Mutating a minibinder against a DUF550 domain-containing protein

The target, a DUF550 domain-containing protein from Enterobacterales: MWNAWTASRDAMLQGGQPVSNRDELPEEKGASLQLRNLIRRRHAEWSDATFGNVGPVGPLKHLSKEALEAAAEPDDLSEWADMQFLLWDAQRRAGISDGEITAAMEEKLKVNMARQWPEPKDGEPRLHIKADQQQEHK

The starting binder: SEEELRQGLNAITKKYFPQRTAQIDAAEKRMKALAKGASPAEKLRLFKEYLNEAERILDENEAKKEAEFRRLRAQ

All structures and binding outcomes here are computed predictions, not measurements.

Mutant 1. If I24V and D59Y are engineered into the starting binder, the target is predicted to find it a far looser partner. Binder I24 rests against target R42, and binder D59 forms a salt bridge with target R41. The mutant cannot be placed reliably, so I can only infer that shortening the first side chain, removing the second's charge, or both, undermines the hold on these arginines.

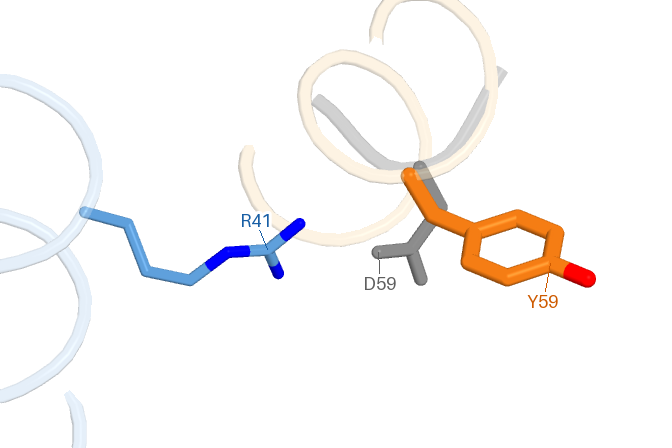
D59Y near target R41, with the mutant laid onto the earlier pose, the old side chain gray, the new one orange and target residues blue. Dashes in these pictures mark polar contacts in a single prediction; some don't hold up in repeat predictions, and the text doesn't count them.

Mutant 2. With N10S and E28Q, modelled binding is about as strong as in the template, which remains the starting design. Serine gives up the contact of binder N10 with target G52, while the new glutamine only grazes target A4. Both positions look peripheral.

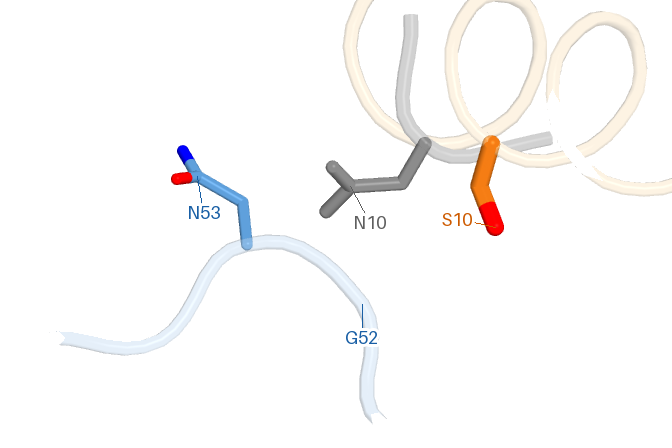
N10S beside target G52 and N53.

Mutant 3. For T21E with R71E, the predicted consequence is a gain in binding. Binder T21 hardly reaches target R42, whereas the longer, negatively charged glutamate forms a salt bridge with it. Binder R20 also settles against R42, and binder L58 against target L38. Position 71 makes no lasting contact either way, so the bridge is the likelier cause, though it is not tested alone. This mutant becomes the template.

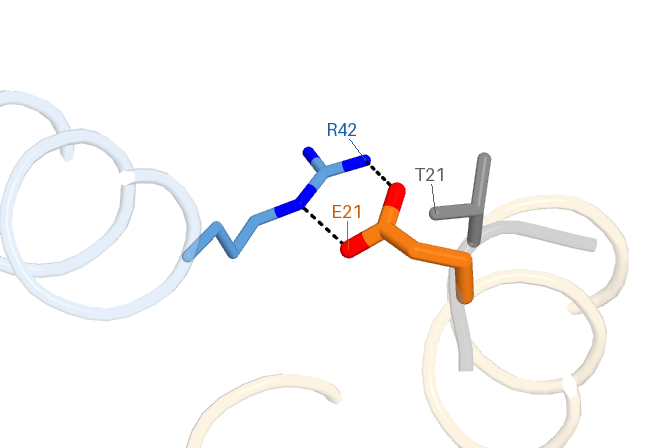
T21E beside target R42.

Mutant 4. Think of Q19R with E55D as neutral for predicted binding. Binder position 19 stays clear of the target. The shorter aspartate at 55 keeps the hydrogen bond to target Q34 and trades packing against that residue for a salt bridge to target R41, perhaps an even exchange. The template stands.

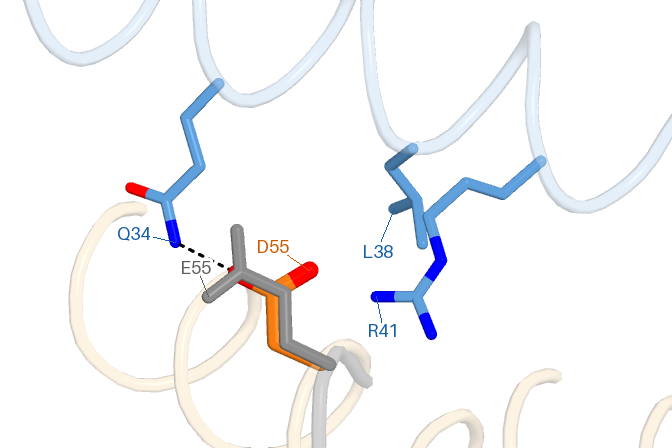
E55D with target Q34, L38 and R41.

Mutant 5. K48M with L51I appears to compromise binding in the model. Binder position 48 loses its charge and moves from target E27 to A31, while isoleucine at 51 keeps target Q34 and L35 but loses A31. Binder N52 and E55 both let go of their hydrogen bonds to Q34, and a new one from binder N61 to target E45 evidently does not compensate. Either mutation could be unsettling this patch, and neither is kept.

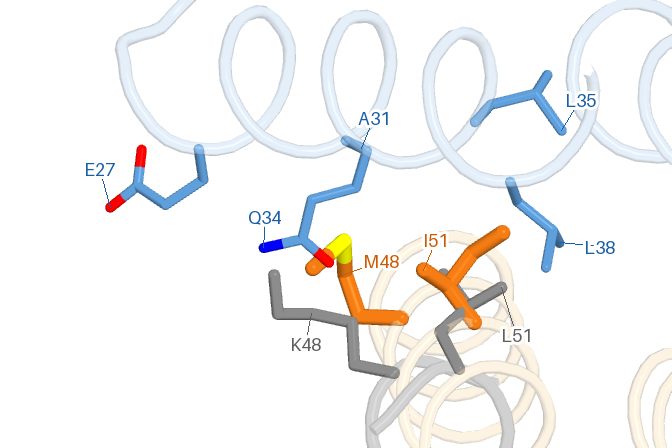
L51I and K48M facing target E27, A31, Q34, L35 and L38.

Mutant 6. Put E21L and L44A into the template, and the computed complex is far looser. Leucine cannot form the salt bridge to target R42 and only brushes it, and binder R20 comes away from R42 too. Alanine at 44 sheds faint contacts with target S8, M12, E27 and E28. I suspect mainly the lost bridge, since binder L44 was so lightly engaged.

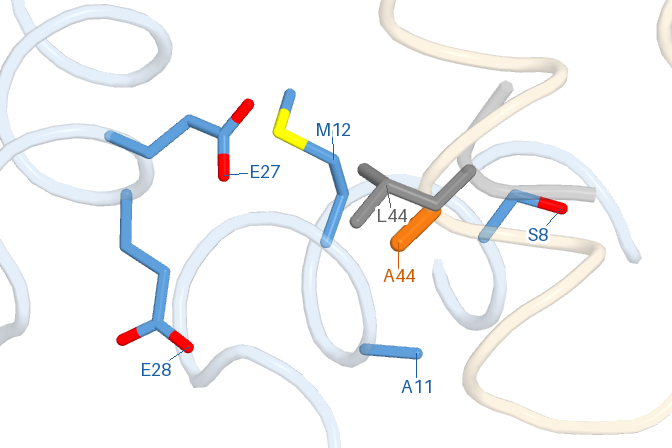
L44A near target S8, A11, M12, E27 and E28.

Mutant 7. In the K32R, P40F mutant, the predicted association is about as strong as the template's. Binder position 32 loses its packing on target W5, while phenylalanine at 40 reaches target Q17, where the proline had no stable partner. These changes may cancel, or simply matter little, and the template is unchanged.

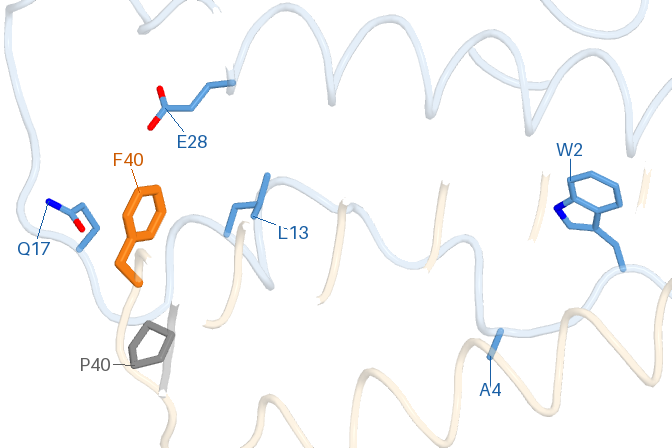
P40F with target W2, A4, L13, Q17 and E28.

Mutant 8. K43Y and K65Y together bring a large loss in predicted binding. Tyrosine at 43 loses the lysine's contact with target A4, while tyrosine at 65 hydrogen-bonds to target E45, which the lysine had scarcely touched. The whole binder shifts: its K48 pairs with target E28 and its E55 meets target L38, but its K14 leaves target A49 and its L58 leaves L38. The new contacts seem to belong to a poorer pose, and I cannot say which tyrosine drives the move.

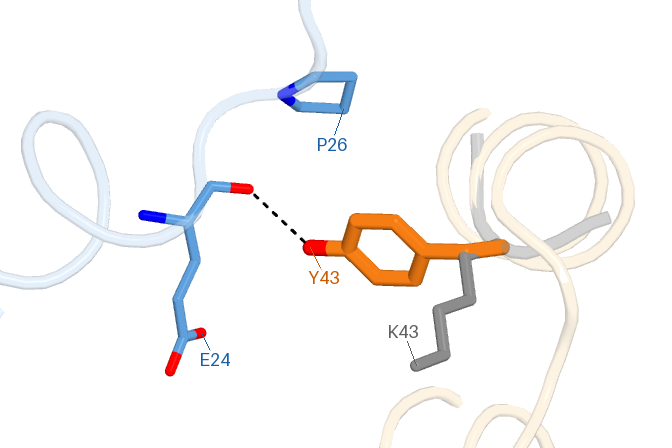
K43Y near target E24 and P26, with the old binder laid onto the new pose.

Mutant 9. Consider R20K with E21R a downgrade to modelled binding. Lysine at binder position 20 keeps the salt bridge to target E45 but loses the arginine's packing and backbone hydrogen bond at target R42. At 21, a positive side chain replaces the acid that paired with R42, and hardly touches it. Binder N10 regains target G52, while binder L58 slips off target L38. The charge reversal is the natural suspect, and the template keeps E21.

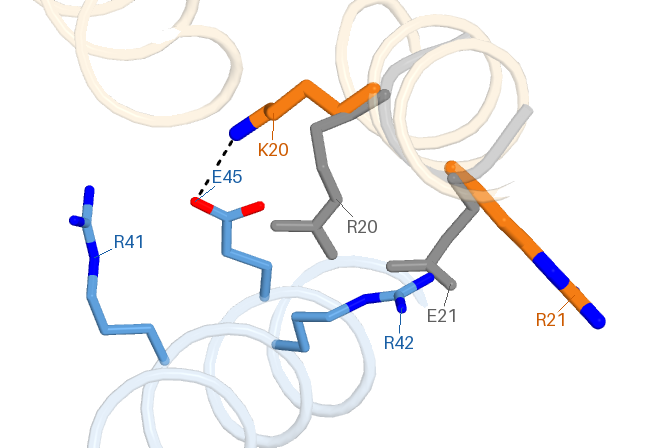
R20K and E21R opposite target R41, R42 and E45.

Mutant 10. K14L with F17L appears to weaken the predicted interaction. Position 14 touches target A49 either way. The ring of binder F17, however, spans target E45, W46 and A49, and leucine reaches only E45. Binder T13 also loses target D48, although binder L51 and E55 pick up target L38. This surface probably needs a broad aromatic face, and both mutations are dropped.

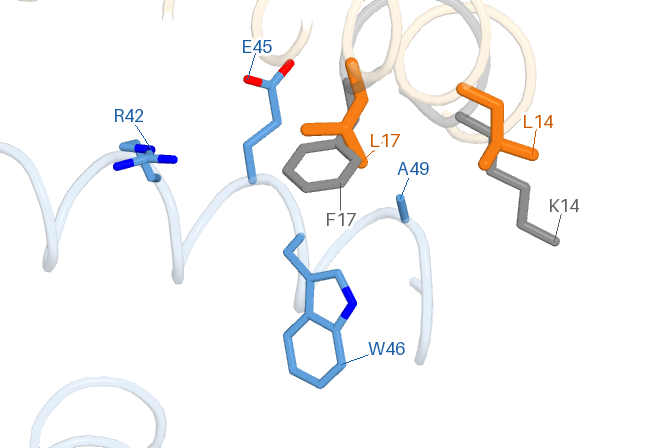
F17L and K14L with target R42, E45, W46 and A49.

Mutant 11. If the template takes F17H and L58I, the target is expected to find it a far weaker partner. No trustworthy pose emerges, so only the old contacts can guide us. Histidine puts a smaller, more polar ring where binder F17 covered target E45, W46 and A49. Isoleucine branches closer to the backbone than binder L58, which lay across target L38, R41 and R42. Either could spoil the fit.

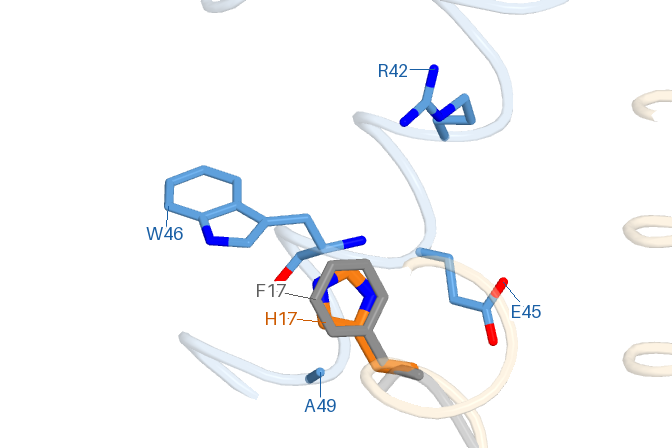
F17H by target R42, E45, W46 and A49, with the mutant laid onto the earlier pose.

Mutant 12. With K32R and L58A, computed binding stays level with the template, which is retained. Arginine at 32 leaves target W5 and skims target M1 and W2. Alanine at 58 keeps target R41 but loses L38 and R42. The leucine's bulk thus seems dispensable, which points toward F17H in the previous mutant, although isoleucine could cause trouble that alanine does not.

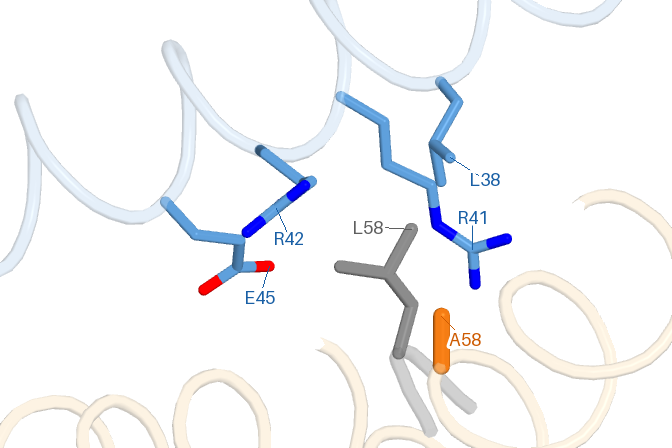
L58A with target L38, R41, R42 and E45.

Mutant 13. The modelled effect of E28Q with K48Y is a loss of binding. Binder position 28 gives up only a glancing contact with target W5. Tyrosine at 48 still packs against target E27, and adds a hydrogen bond to its backbone and contact with target A31, so the contacts do not explain the decline. E28Q was tolerated in mutant 2, however, and both replacements of binder K48 remove a positive charge near acidic E27, which may be what matters.

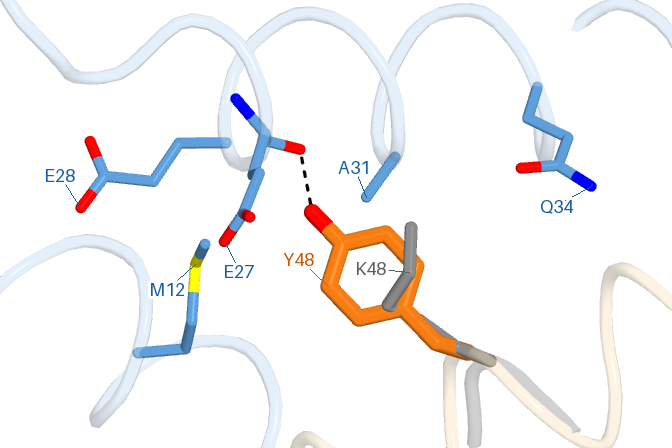
K48Y among target M12, E27, E28, A31 and Q34.

Mutant 14. Count E21M with L51S as a large predicted downgrade. Methionine offers target R42 no charge and makes only marginal contact. Small, polar serine at 51 keeps target Q34 but abandons the nonpolar A31 and L35. Binder T13 loses target A49, binder R20 loses R42 and binder E55 loses its hydrogen bond to Q34, while binder P40 picks up target Q14. Both mutations plausibly hurt, and their shares cannot be separated.

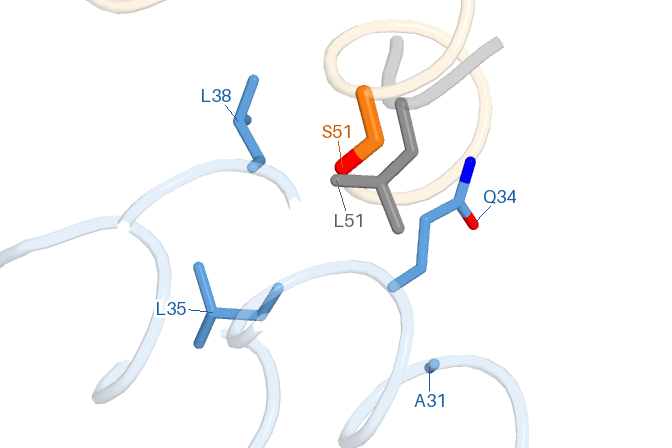
L51S facing target A31, Q34, L35 and L38.

Mutant 15. R20K with E55Y appears neutral in the prediction. Lysine at 20 again keeps the bridge to target E45, and now sits close to the like charge of target R42. Tyrosine at 55 packs against target N37 and L38 and hydrogen-bonds to the backbone of Q34 and L38, while binder N52 loses its bond to Q34. Unless the tyrosine masks a cost, R20K is tolerated, which strengthens the case against E21R in mutant 9. The template stays.

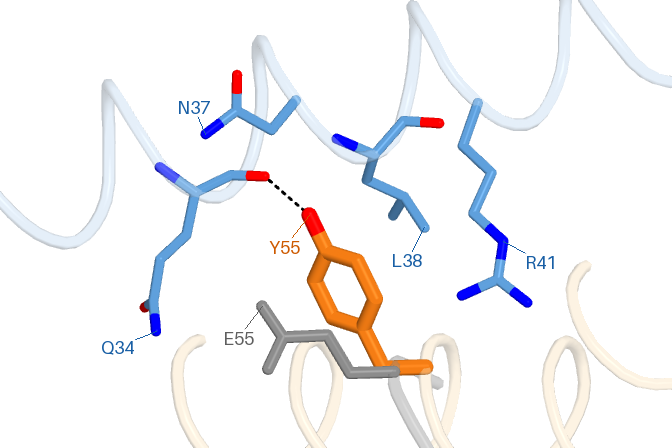
E55Y with target Q34, N37, L38 and R41.

Mutant 16. Once K32R and N52V are built in, the target is predicted to hold the binder more loosely. This time the arginine moves from target W5 onto W2 and N3, hydrogen-bonding to the W2 backbone. Valine cannot make binder N52's hydrogen bond to target Q34, and binder E55 loses its own as well. Since K32R appeared in two neutral mutants, N52V is the likelier cause. Mutant 15 tolerated losing the N52 bond, but there position 55 still held Q34.

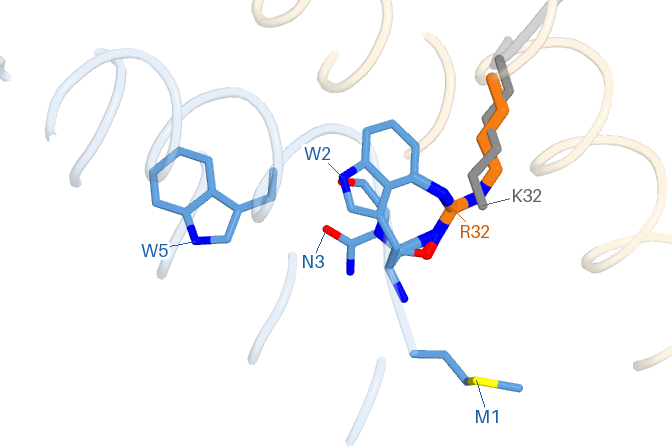
K32R beside target M1, W2, N3 and W5.

Mutant 17. In the F17D, K43N mutant, predicted binding is far weaker than in the template, and the complex has no dependable arrangement. Aspartate would remove the ring from target W46 and A49 and bring a negative charge toward target E45. Asparagine replaces the binder lysine that lay against target A4. The first seems the harsher change, but mutant 8 also lost K43 and fared badly, so both remain suspect.

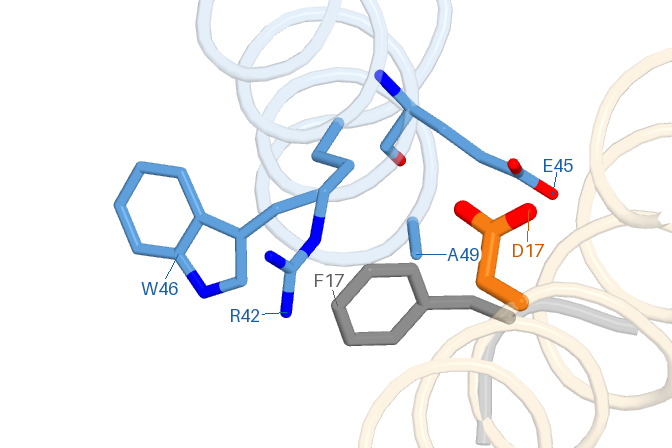
F17D by target R42, E45, W46 and A49, with the mutant laid onto the earlier pose.

Mutant 18. For R20S with A54G, the computed result is a gain in binding. Serine surrenders everything binder R20 did at target R42 and E45, including the salt bridge, and glycine at 54 retains only a trace of the alanine's contact with target L38. The contacts do not account for this improvement. Removing a positive charge beside R42, or letting the helices sit closer, might help, but that is conjecture. Both mutations enter the template.

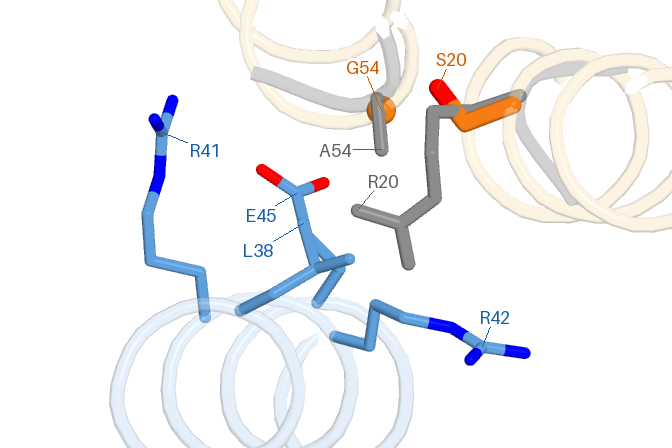
R20S and A54G with target L38, R41, R42 and E45.

Mutant 19. Think of P18Q with K65R as an upgrade to predicted binding. Binder position 18 has no persistent target contact before or after. Arginine at 65 forms a salt bridge with target E45, which the lysine in this template does not engage. It plausibly supplies the partner E45 lost with R20S, though replacing a proline could also help the binder's first helix. Both mutations are carried forward.

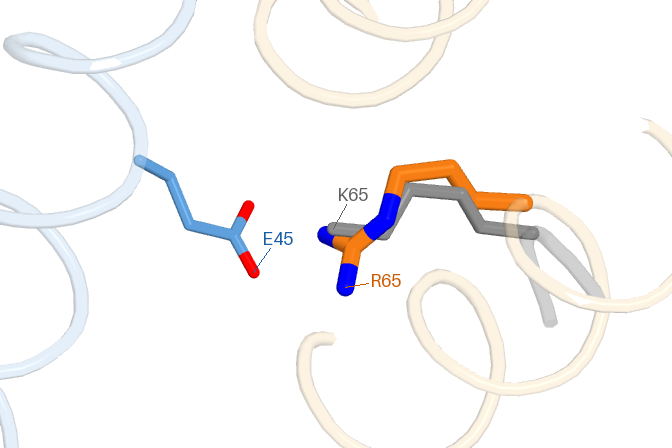
K65R beside target E45.

Mutant 19 is the best design overall. It carries P18Q, R20S, T21E, A54G, K65R and R71E, has a confidently modelled interface, and is predicted to bind far better than the start.

The final binder: SEEELRQGLNAITKKYFQQSEAQIDAAEKRMKALAKGASPAEKLRLFKEYLNEGERILDENEAKREAEFRELRAQ

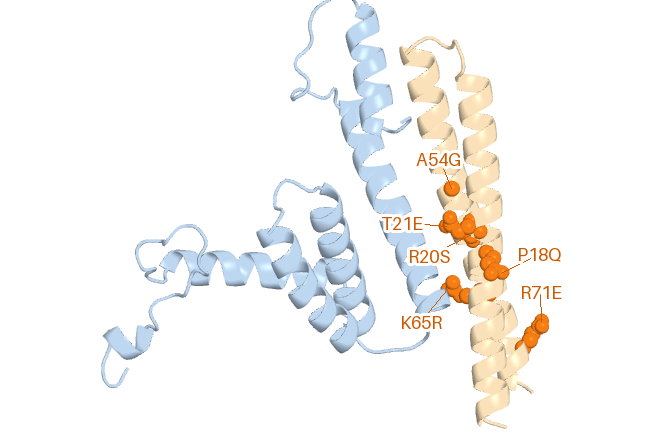
The whole final complex, with the target pale blue, the binder pale orange and side chains that differ from the start as orange spheres.

For this target, the predictions favor two hydrophobic anchors supported by matched charges, though pairing the mutations makes each assignment an inference. Binder position 17 suits a large nonpolar ring over target E45, W46 and A49, with T13 alongside, and position 51 suits leucine against target A31, Q34 and L35. Binder F47 extends that patch to the target's N-terminus, where binder M31, K32 and A35 meet target W2, but F47 was never varied.

The clearest charge preference is glutamate at binder position 21 for target R42, with I24 packed beside it. The best model also has acids at 59 and 62 for target R41, arginine at 65 for target E45, lysine at 48 for target E27, and hydrogen bonds from N52 and E55 to target Q34. Binder positions 20 and 54 can be small, and 32, 55 and 58 tolerate some substitution.

The predictions argue against smaller or polar residues at 17, isoleucine or serine at 51, neutral or positive residues at 21, and leaving target Q34 without hydrogen bonds. Replacing binder K43, K48, or I24 and D59 together also accompanies weaker modelled binding. Extra contacts alone, like those made by tyrosine at 48 or 65, are no assurance of a better prediction.